Reshaping a minibinder for a ThiamineS protein

The binder covers a patch of ThiamineS protein from Methanococcales where strands and loops present aromatic and aliphatic side chains, bordered by charged ones. It is an 84-residue minibinder that lays its second and third helices across this surface. All structures and outcomes here are computed, and none has been checked by experiment.

Target sequence: MDLTIKFFAKCREDFGEGLKISIDLDEVSILKLIEILENDYNLQLKEDFENGKIIVSKDFEIVSSNDVIDKNSEIGIYPPVSGG

Starting binder: MSLKEKVMKLLEYFKEKVYGKLDYKDKEFRNLLEEIFEDVEESIEKILNDEDVSDKEKEKKVAKKFDSLYRLLMYLKDQFKKNQ

Computed backbone of the complex, before any changes:
């Protein structure tokens, strides 16, 4: 499946506006996607995701680690808007 | 009036209502909103320009996009307020 990853706010400064990736799987969890982005694309997201510091959307709907992506989708990644 | 014209007018109206309700002094949050609207406008234009999709299906996709966007923006607003 093909995913369009979009970064917002501080994530844009750190990682750019976004990227398009292809995953040779019929479905992937949000957690697995974060692992792929970090391990295969060198995007340091896993620590912040595991600590609840980033927000992820699928086609503009907020999702969590166990939610599943099963079709071509746009994925939004948002940092915390203020310091913790 | 064409479907594209109708949708773009609704998007402009939606933006005005959202910006009026989300009157924030915080530059970081305002930038986040601008980036999200930029992405939404691109997504909507792709839907409207897709020659393989009927006008009825375009309307359905656009309506879903507005609904999801509203929910996302309200969630991000609530997260921003909790972190101030």
């Amino acid at each position: 499946m093909d995913l369009t990853i979009k970064f917002f706010a501080k994530c844009r400064e750190d990682f750019g506006e976004g990227l398009k990736i292809s995953i040779d799987l019929d479905e992937v969890s949000i957690l697995k996607l974060i692992e792929i982005l970090e391990n295969d694309y060198n995007l340091q997201l896993k620590e912040d995701f595991e600590n609840g510091k980033i927000i992820v959307s699928k086609d503009f709907e907020i999702v969590s680690s166990n939610d599943v992506i099963d079709k071509n989708s746009e994925i939004g990644i948002y940092p915390p808007v203020s310091g913790g | 009036m064409s479907l594209k014209e109708k949708v773009m007018k609704l998007l402009e109206y939606f933006k005005e209502k959202v910006y009026g309700k989300l009157d924030y002094k915080d530059k970081e949050f305002r930038n986040l909103l601008e980036e999200i609207f930029e992405d939404v406008e691109e997504s909507i234009e792709k839907i409207l320009n897709d020659e393989d999709v009927s006008d009825k299906e375009k309307e359905k996709k656009v309506a879903k996009k507005f609904d999801s966007l509203y929910r996302l923006l309200m969630y991000l607003k609530d997260q921003f307020k909790k972190n101030q």

Each step edits the best design so far, initially the starting binder, and only improvements carry forward.

Step 1 combines p.Glu42Ala, p.Leu72Glu and p.Phe80Met. Glu42 pairs with target Lys6, Leu72 rests against target Phe60, Ile62 and Tyr78, and Phe80 touches target Val81. Should this variant be expected to bind worse than the start?

Result: Yes, far worse, and it cannot be placed reliably on the target. Burying a charge at position 72 is a plausible cause, although the edits are not separated.

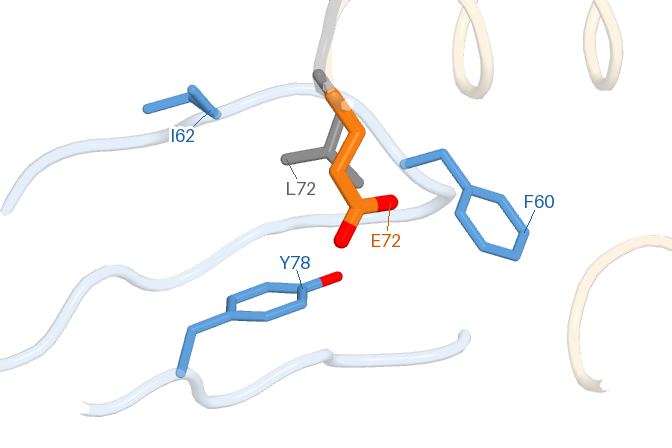
Edit p.Leu72Glu is overlaid on the earlier pose, with the old side chain gray, the new one orange, and target Phe60, Ile62 and Tyr78 blue. In every panel, a dashed line is a polar contact in that particular model; some don't hold up in repeat predictions, and the text doesn't count them.

Step 2 makes p.Glu35Gln and p.Leu76Phe. Glu35 touches target Phe8, hydrogen-bonds to the target's Ala9 backbone and forms a salt bridge with target Arg12; Leu76 meets target Tyr78. Is predicted binding at least as good as the start's?

Result: Yes, it about matches, so nothing is kept. Gln35 retains everything but the salt bridge, while Phe76 adds target Ile55 and Val81. The effects may be small or may cancel.

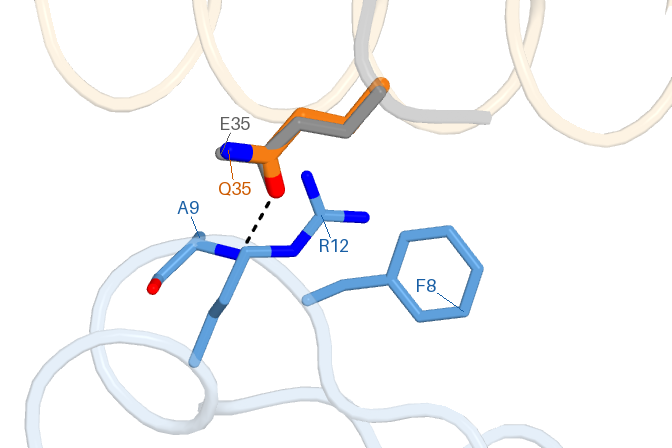
Edit p.Glu35Gln appears beside target Phe8, Ala9 and Arg12.

Step 3 repeats p.Glu35Gln and p.Leu76Phe, adding p.Asp39Ala. Asp39 pairs with target Lys6, touches target Phe8 and Phe60, and lies near target Glu74. Is modelled binding tighter or looser?

Result: Tighter, and all three edits carry forward. Ala39 keeps the ring contacts, and binder Asn83 reaches target Val81 and Ser82. Comparison with step 2 points to p.Asp39Ala: a carboxylate beside aromatic rings and another acid probably costs more than its salt bridge repays.

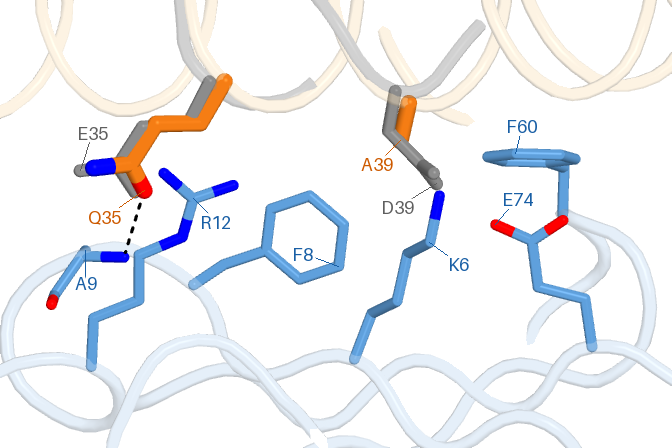
Edits p.Asp39Ala and p.Glu35Gln appear with target Lys6, Phe8, Arg12, Phe60 and Glu74.

Step 4 brings p.Leu32Gly, p.Glu42Asp and p.Ser43Lys to the second helix. Leu32 lies against target Phe8 and Tyr78, Glu42 pairs with target Lys6, and Ser43 touches target Phe60. Is binding predicted to be worse than for the best design so far?

Result: Yes, far worse, with no dependable arrangement of the complex. Glycine removes a nonpolar side chain and may loosen the helix, but the other edits could share responsibility.

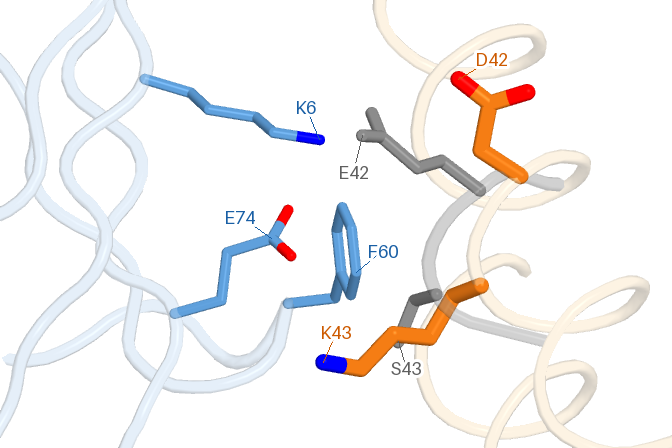
Edits p.Ser43Lys and p.Glu42Asp appear with target Lys6, Phe60 and Glu74.

Step 5 pairs p.Glu16Lys with p.Ser43Tyr. Glu16, in the first helix, has no lasting target contact, while Ser43 touches target Phe60. Does the variant at least equal the best design so far?

Result: Yes, predicted binding is similar, and neither edit is kept. Tyr43 spreads over target Asp59, Phe60 and Glu74, yet the wider contact brings no evident gain.

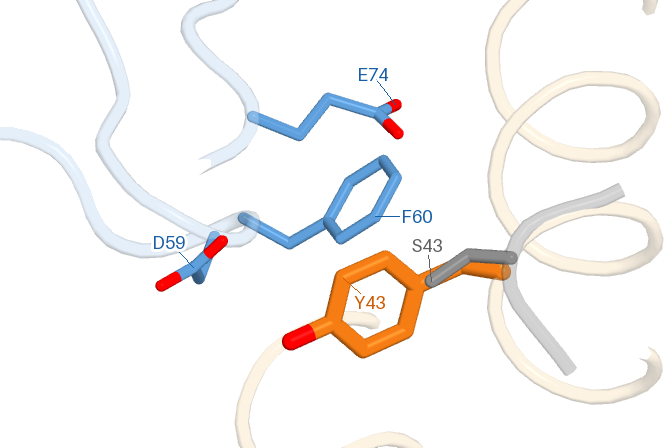
Edit p.Ser43Tyr appears beside target Asp59, Phe60 and Glu74.

Step 6 introduces p.Glu28Arg, p.Ala39Ile and p.Ser68Asp. Glu28 grazes target Lys10, Ala39 meets target Phe8 and Phe60, and Ser68 touches target Phe60 while hydrogen-bonding to target Glu61. Is computed binding tighter or looser?

Result: Far looser, leaving no trustworthy contacts to inspect. Asp68 might repel target Glu61, and beta-branched Ile39 might fit its helix poorly, but neither is tested alone.

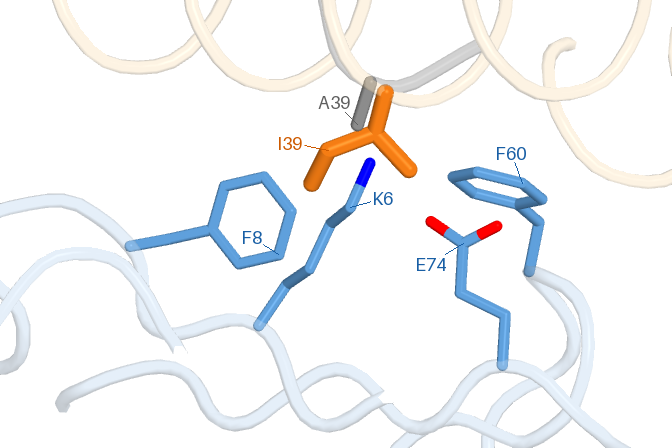
Edit p.Ala39Ile is overlaid on the earlier pose beside target Lys6, Phe8, Phe60 and Glu74.

Step 7 makes p.Gln35Trp, p.Glu42Trp and p.Lys65Met. Gln35 touches target Phe8 and Arg12 and bonds to the target's Ala9 backbone; Glu42 pairs with target Lys6; Lys65 leans on target Phe60. Should we expect weaker binding?

Result: Yes, the prediction is weaker. Trp35 loses the backbone hydrogen bond, Trp42 only brushes target Lys6, and Met65 stays on target Phe60. The added bulk apparently fails to replace the polar links.

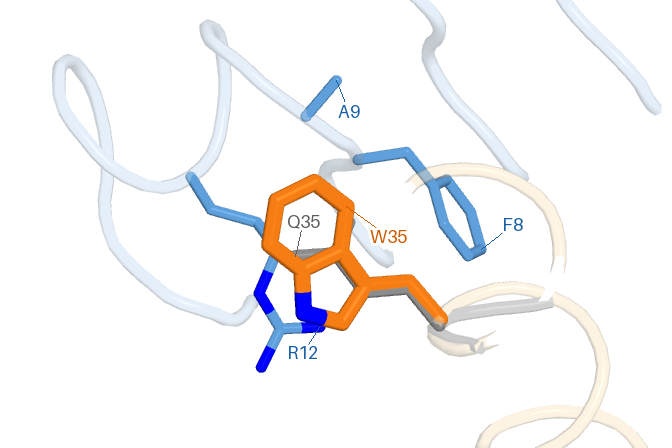
Edit p.Gln35Trp appears beside target Phe8, Ala9 and Arg12.

Step 8 combines p.Ser43Tyr, p.Ser68Lys and p.Phe76Trp. Both serines touch target Phe60, Ser68 also bonds to target Glu61, and Phe76 covers target Tyr78 and Val81. Does modelled binding reach the level of the best design so far?

Result: Yes, it comes out level, so the edits are dropped. Tyr43 stays on target Phe60, Lys68 pairs with target Glu61, and Trp76 adds target Ile55. Contacts lost by binder Gln79 and Asn83 may offset these gains.

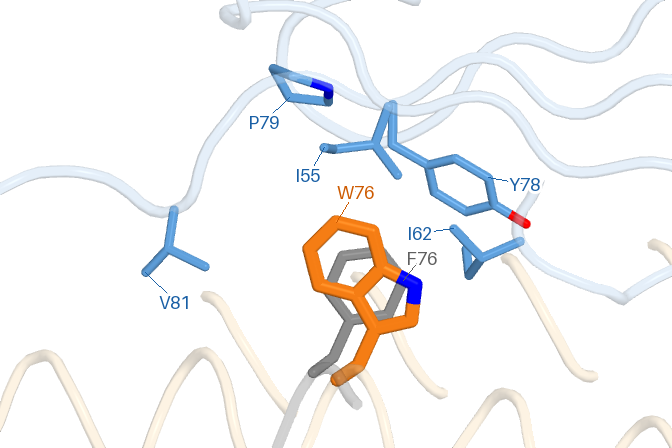
Edit p.Phe76Trp appears among target Ile55, Ile62, Tyr78, Pro79 and Val81.

Step 9 is p.Tyr75Lys alone. Tyr75, in the third helix, lies across target Ile55 and Ile62. Is predicted binding tighter or looser?

Result: Looser. Lys75 reaches target Ile62 but loses target Ile55. A broad ring probably covers these nonpolar side chains better than a thin, charged chain does.

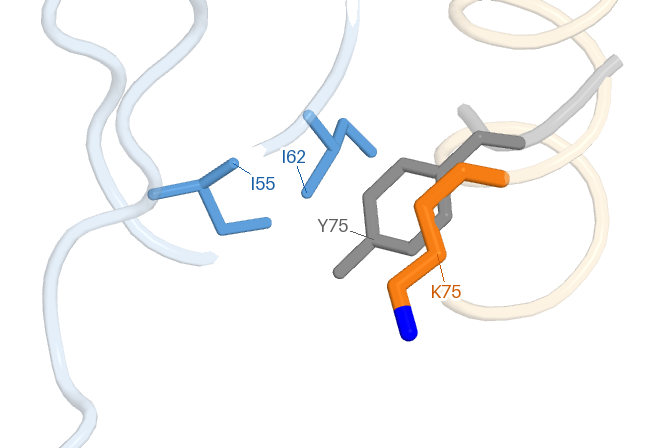
Edit p.Tyr75Lys appears beside target Ile55 and Ile62.

Step 10 makes p.Leu33Arg, p.Ala39Phe and p.Gln79Met. Leu33 has no consistent target partner, Ala39 touches target Phe8 and Phe60, and Gln79 meets target Val81. Is the variant expected to bind worse?

Result: No, it is predicted to bind better, and all three edits stay. Phe39 extends to target Lys6, Glu74 and Ile75, Met79 adds target Ile55, and Arg33 remains unengaged. Target Glu74 also gains a hydrogen bond from binder Ser43 and a salt bridge from binder Lys65. Fuller packing probably helps, though no single edit can claim the gain.

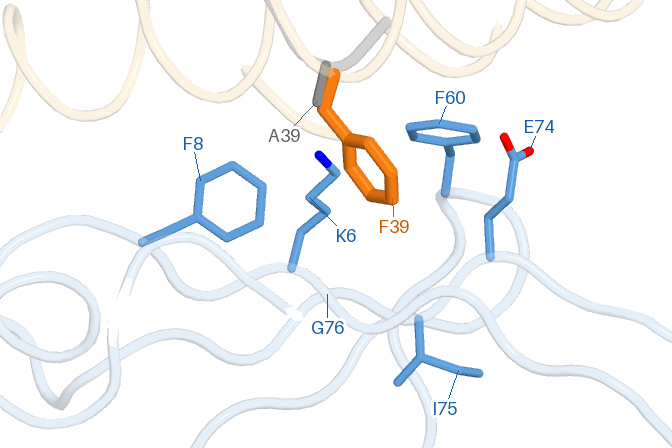
Edit p.Ala39Phe appears among target Lys6, Phe8, Phe60, Glu74, Ile75 and Gly76.

Step 11 is p.Ser43Phe. Ser43 touches target Phe60 and now bonds to target Glu74. Is the variant at least as good as the best design so far?

Result: No, predicted binding falls short. Phe43 touches both residues but cannot make the hydrogen bond, and binder Lys65 loses its salt bridge. A ring here seems costly once those polar links exist.

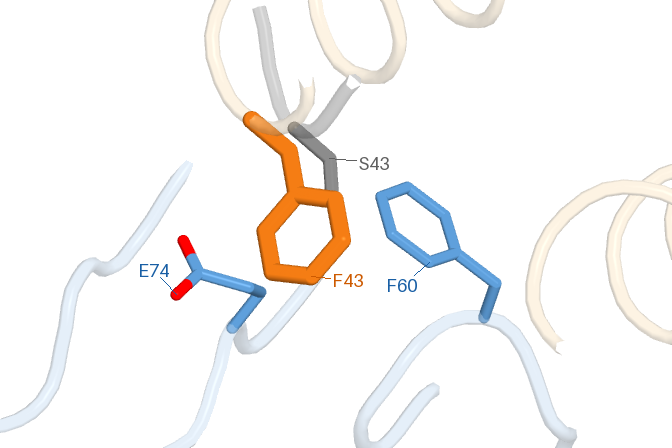
Edit p.Ser43Phe appears beside target Phe60 and Glu74.

Step 12 is p.Leu69Val. Leu69 sits in the third helix without persistently touching the target. Is modelled binding tighter or looser?

Result: Tighter, and the edit is kept. Val69 meets target Phe60, and binder Ser68 recovers a hydrogen bond to target Glu61 lost in step 10. The shorter side chain may let the helix settle more snugly.

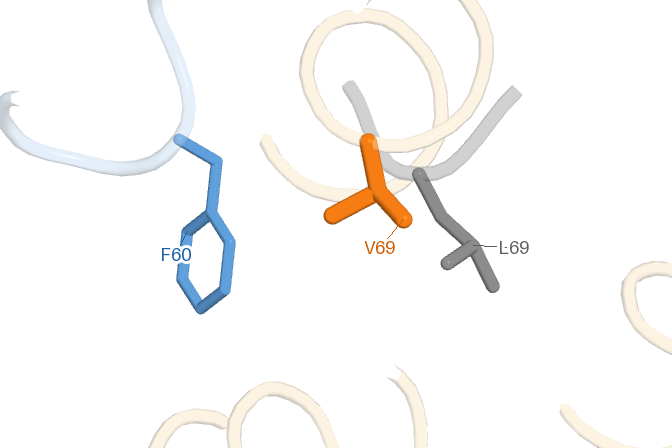
Edit p.Leu69Val appears beside target Phe60.

Step 13 is p.Ser68Asn. Ser68 touches target Phe60 and bonds to target Glu61. Should we expect worse binding than for the best design so far?

Result: Yes, the prediction is worse. Asn68 keeps those contacts and adds a hydrogen bond to the target's Asp59 backbone, while binder Arg71 loses a salt bridge to target Glu61. This exchange alone does not clearly explain the decline.

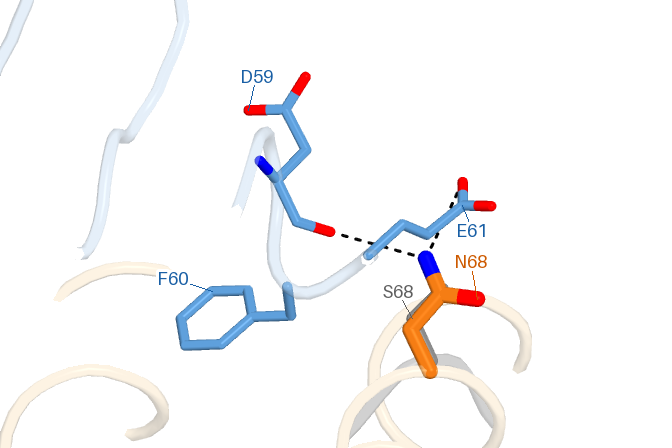
Edit p.Ser68Asn appears beside target Asp59, Phe60 and Glu61.

Step 14 pairs p.Lys21Glu with p.Val40Leu. Lys21, in the first helix, has no regular target contact, while Val40 touches target Phe60. Does predicted binding at least match the best design so far?

Result: Yes, and it surpasses it, so both edits stay. Leu40 still meets target Phe60, Glu21 remains unengaged, and binder Lys46 no longer lies near target Lys20. Better filling or reduced charge repulsion could be responsible.

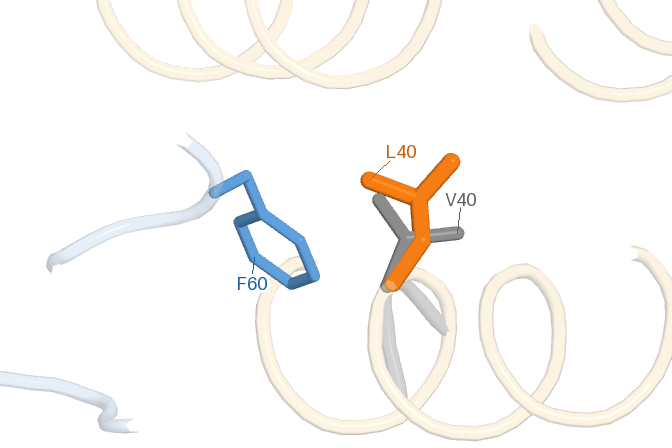
Edit p.Val40Leu appears beside target Phe60.

Step 15 combines p.Ser43Tyr, p.Lys65Leu and p.Ser68Asn. All three old residues touch target Phe60; Ser43 and Lys65 also engage target Glu74, and Ser68 bonds to target Glu61. Is computed binding tighter or looser?

Result: Looser. The replacements stay on target Phe60, and Tyr43 and Asn68 reach target Asp59, but these positions lose their polar bonds to both target glutamates. That combined loss is a likely cause.

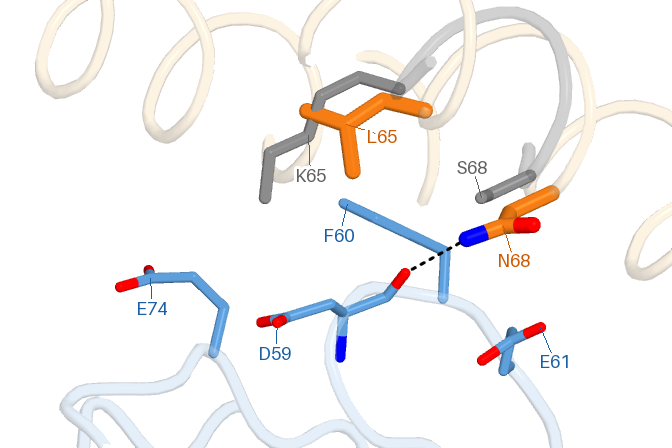
Edits p.Ser68Asn and p.Lys65Leu appear with target Asp59, Phe60, Glu61 and Glu74.

Step 16 makes p.Asp52Ser, p.Ser68Asn and p.Arg71Lys. Asp52 lies in a binder loop with no stable target partner, Ser68 touches target Phe60, and both Ser68 and Arg71 engage target Glu61. Is binding expected to worsen?

Result: No, the prediction is about the same, and nothing is kept. Asn68 again bonds to the target's Asp59 backbone, while neither Ser52 nor Lys71 holds the target. The salt bridge from position 71 seems dispensable here.

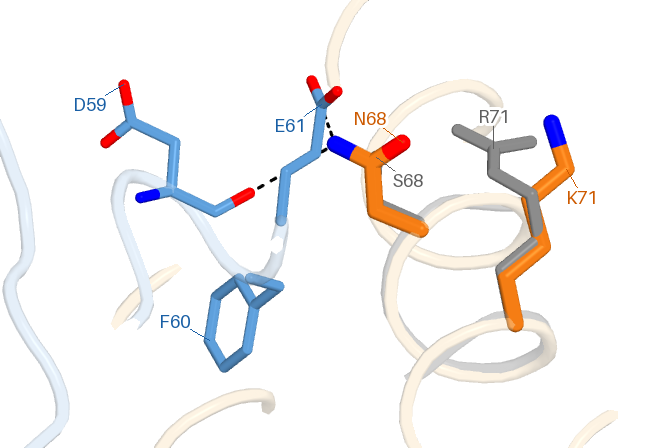
Edits p.Ser68Asn and p.Arg71Lys appear with target Asp59, Phe60 and Glu61.

Step 17 applies p.Ser68Asn alone, again replacing the serine beside target Phe60 and Glu61. Does the variant hold up against the best design so far?

Result: Yes, predicted binding is about equal, so serine stays. The contacts change as in step 13, without the penalty. The effect may depend on the edits from step 14, but the contacts do not show how.

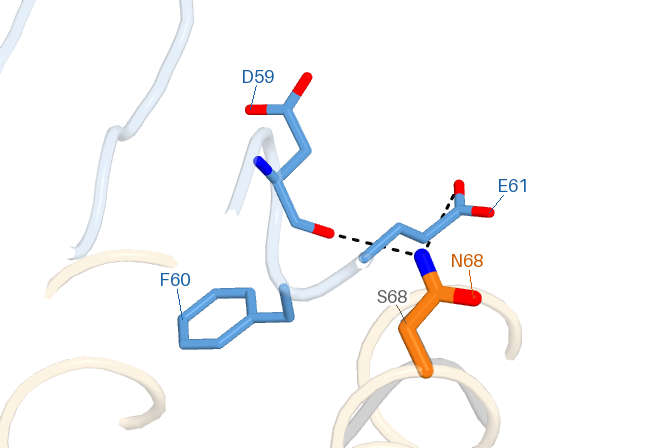
Edit p.Ser68Asn appears with target Asp59, Phe60 and Glu61.

The best design overall comes from step 14 and is predicted to bind far better than the start, with a confidently modelled interface. Relative to the start, it carries p.Lys21Glu, p.Leu33Arg, p.Glu35Gln, p.Asp39Phe, p.Val40Leu, p.Leu69Val, p.Leu76Phe and p.Gln79Met.

Final binder: MSLKEKVMKLLEYFKEKVYGELDYKDKEFRNLREQIFEFLEESIEKILNDEDVSDKEKEKKVAKKFDSVYRLLMYFKDMFKKNQ

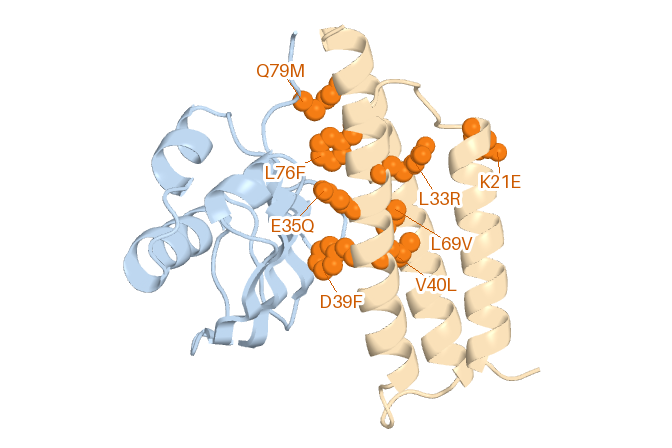
The final complex shows the target in pale blue and the binder in pale orange, with side chains that differ from the start as orange spheres.

The predictions favor a nonpolar center. Binder Leu32 and Ile36 cover target Phe8 and Tyr78, while binder Phe39, Leu40, Val69 and Leu72 surround target Phe60. Binder Tyr75, Phe76, Met79 and Phe80 extend that cover across target Ile55, Ile62 and Val81. The clearest individual evidence supports an uncharged residue at binder position 39, valine over leucine at 69, and tyrosine over lysine at 75.

Around the rim, the predictions favor polar partners: binder Gln35 for the target's Ala9 backbone, binder Glu42 for target Lys6, binder Ser43 and Lys65 for target Glu74, and binder Ser68 for target Glu61. No variant that enlarges either serine brings a gain. The largest predicted losses accompany acids at binder position 68 or 72, or glycine at 32, so these are prudent to avoid, although each appears only alongside other edits.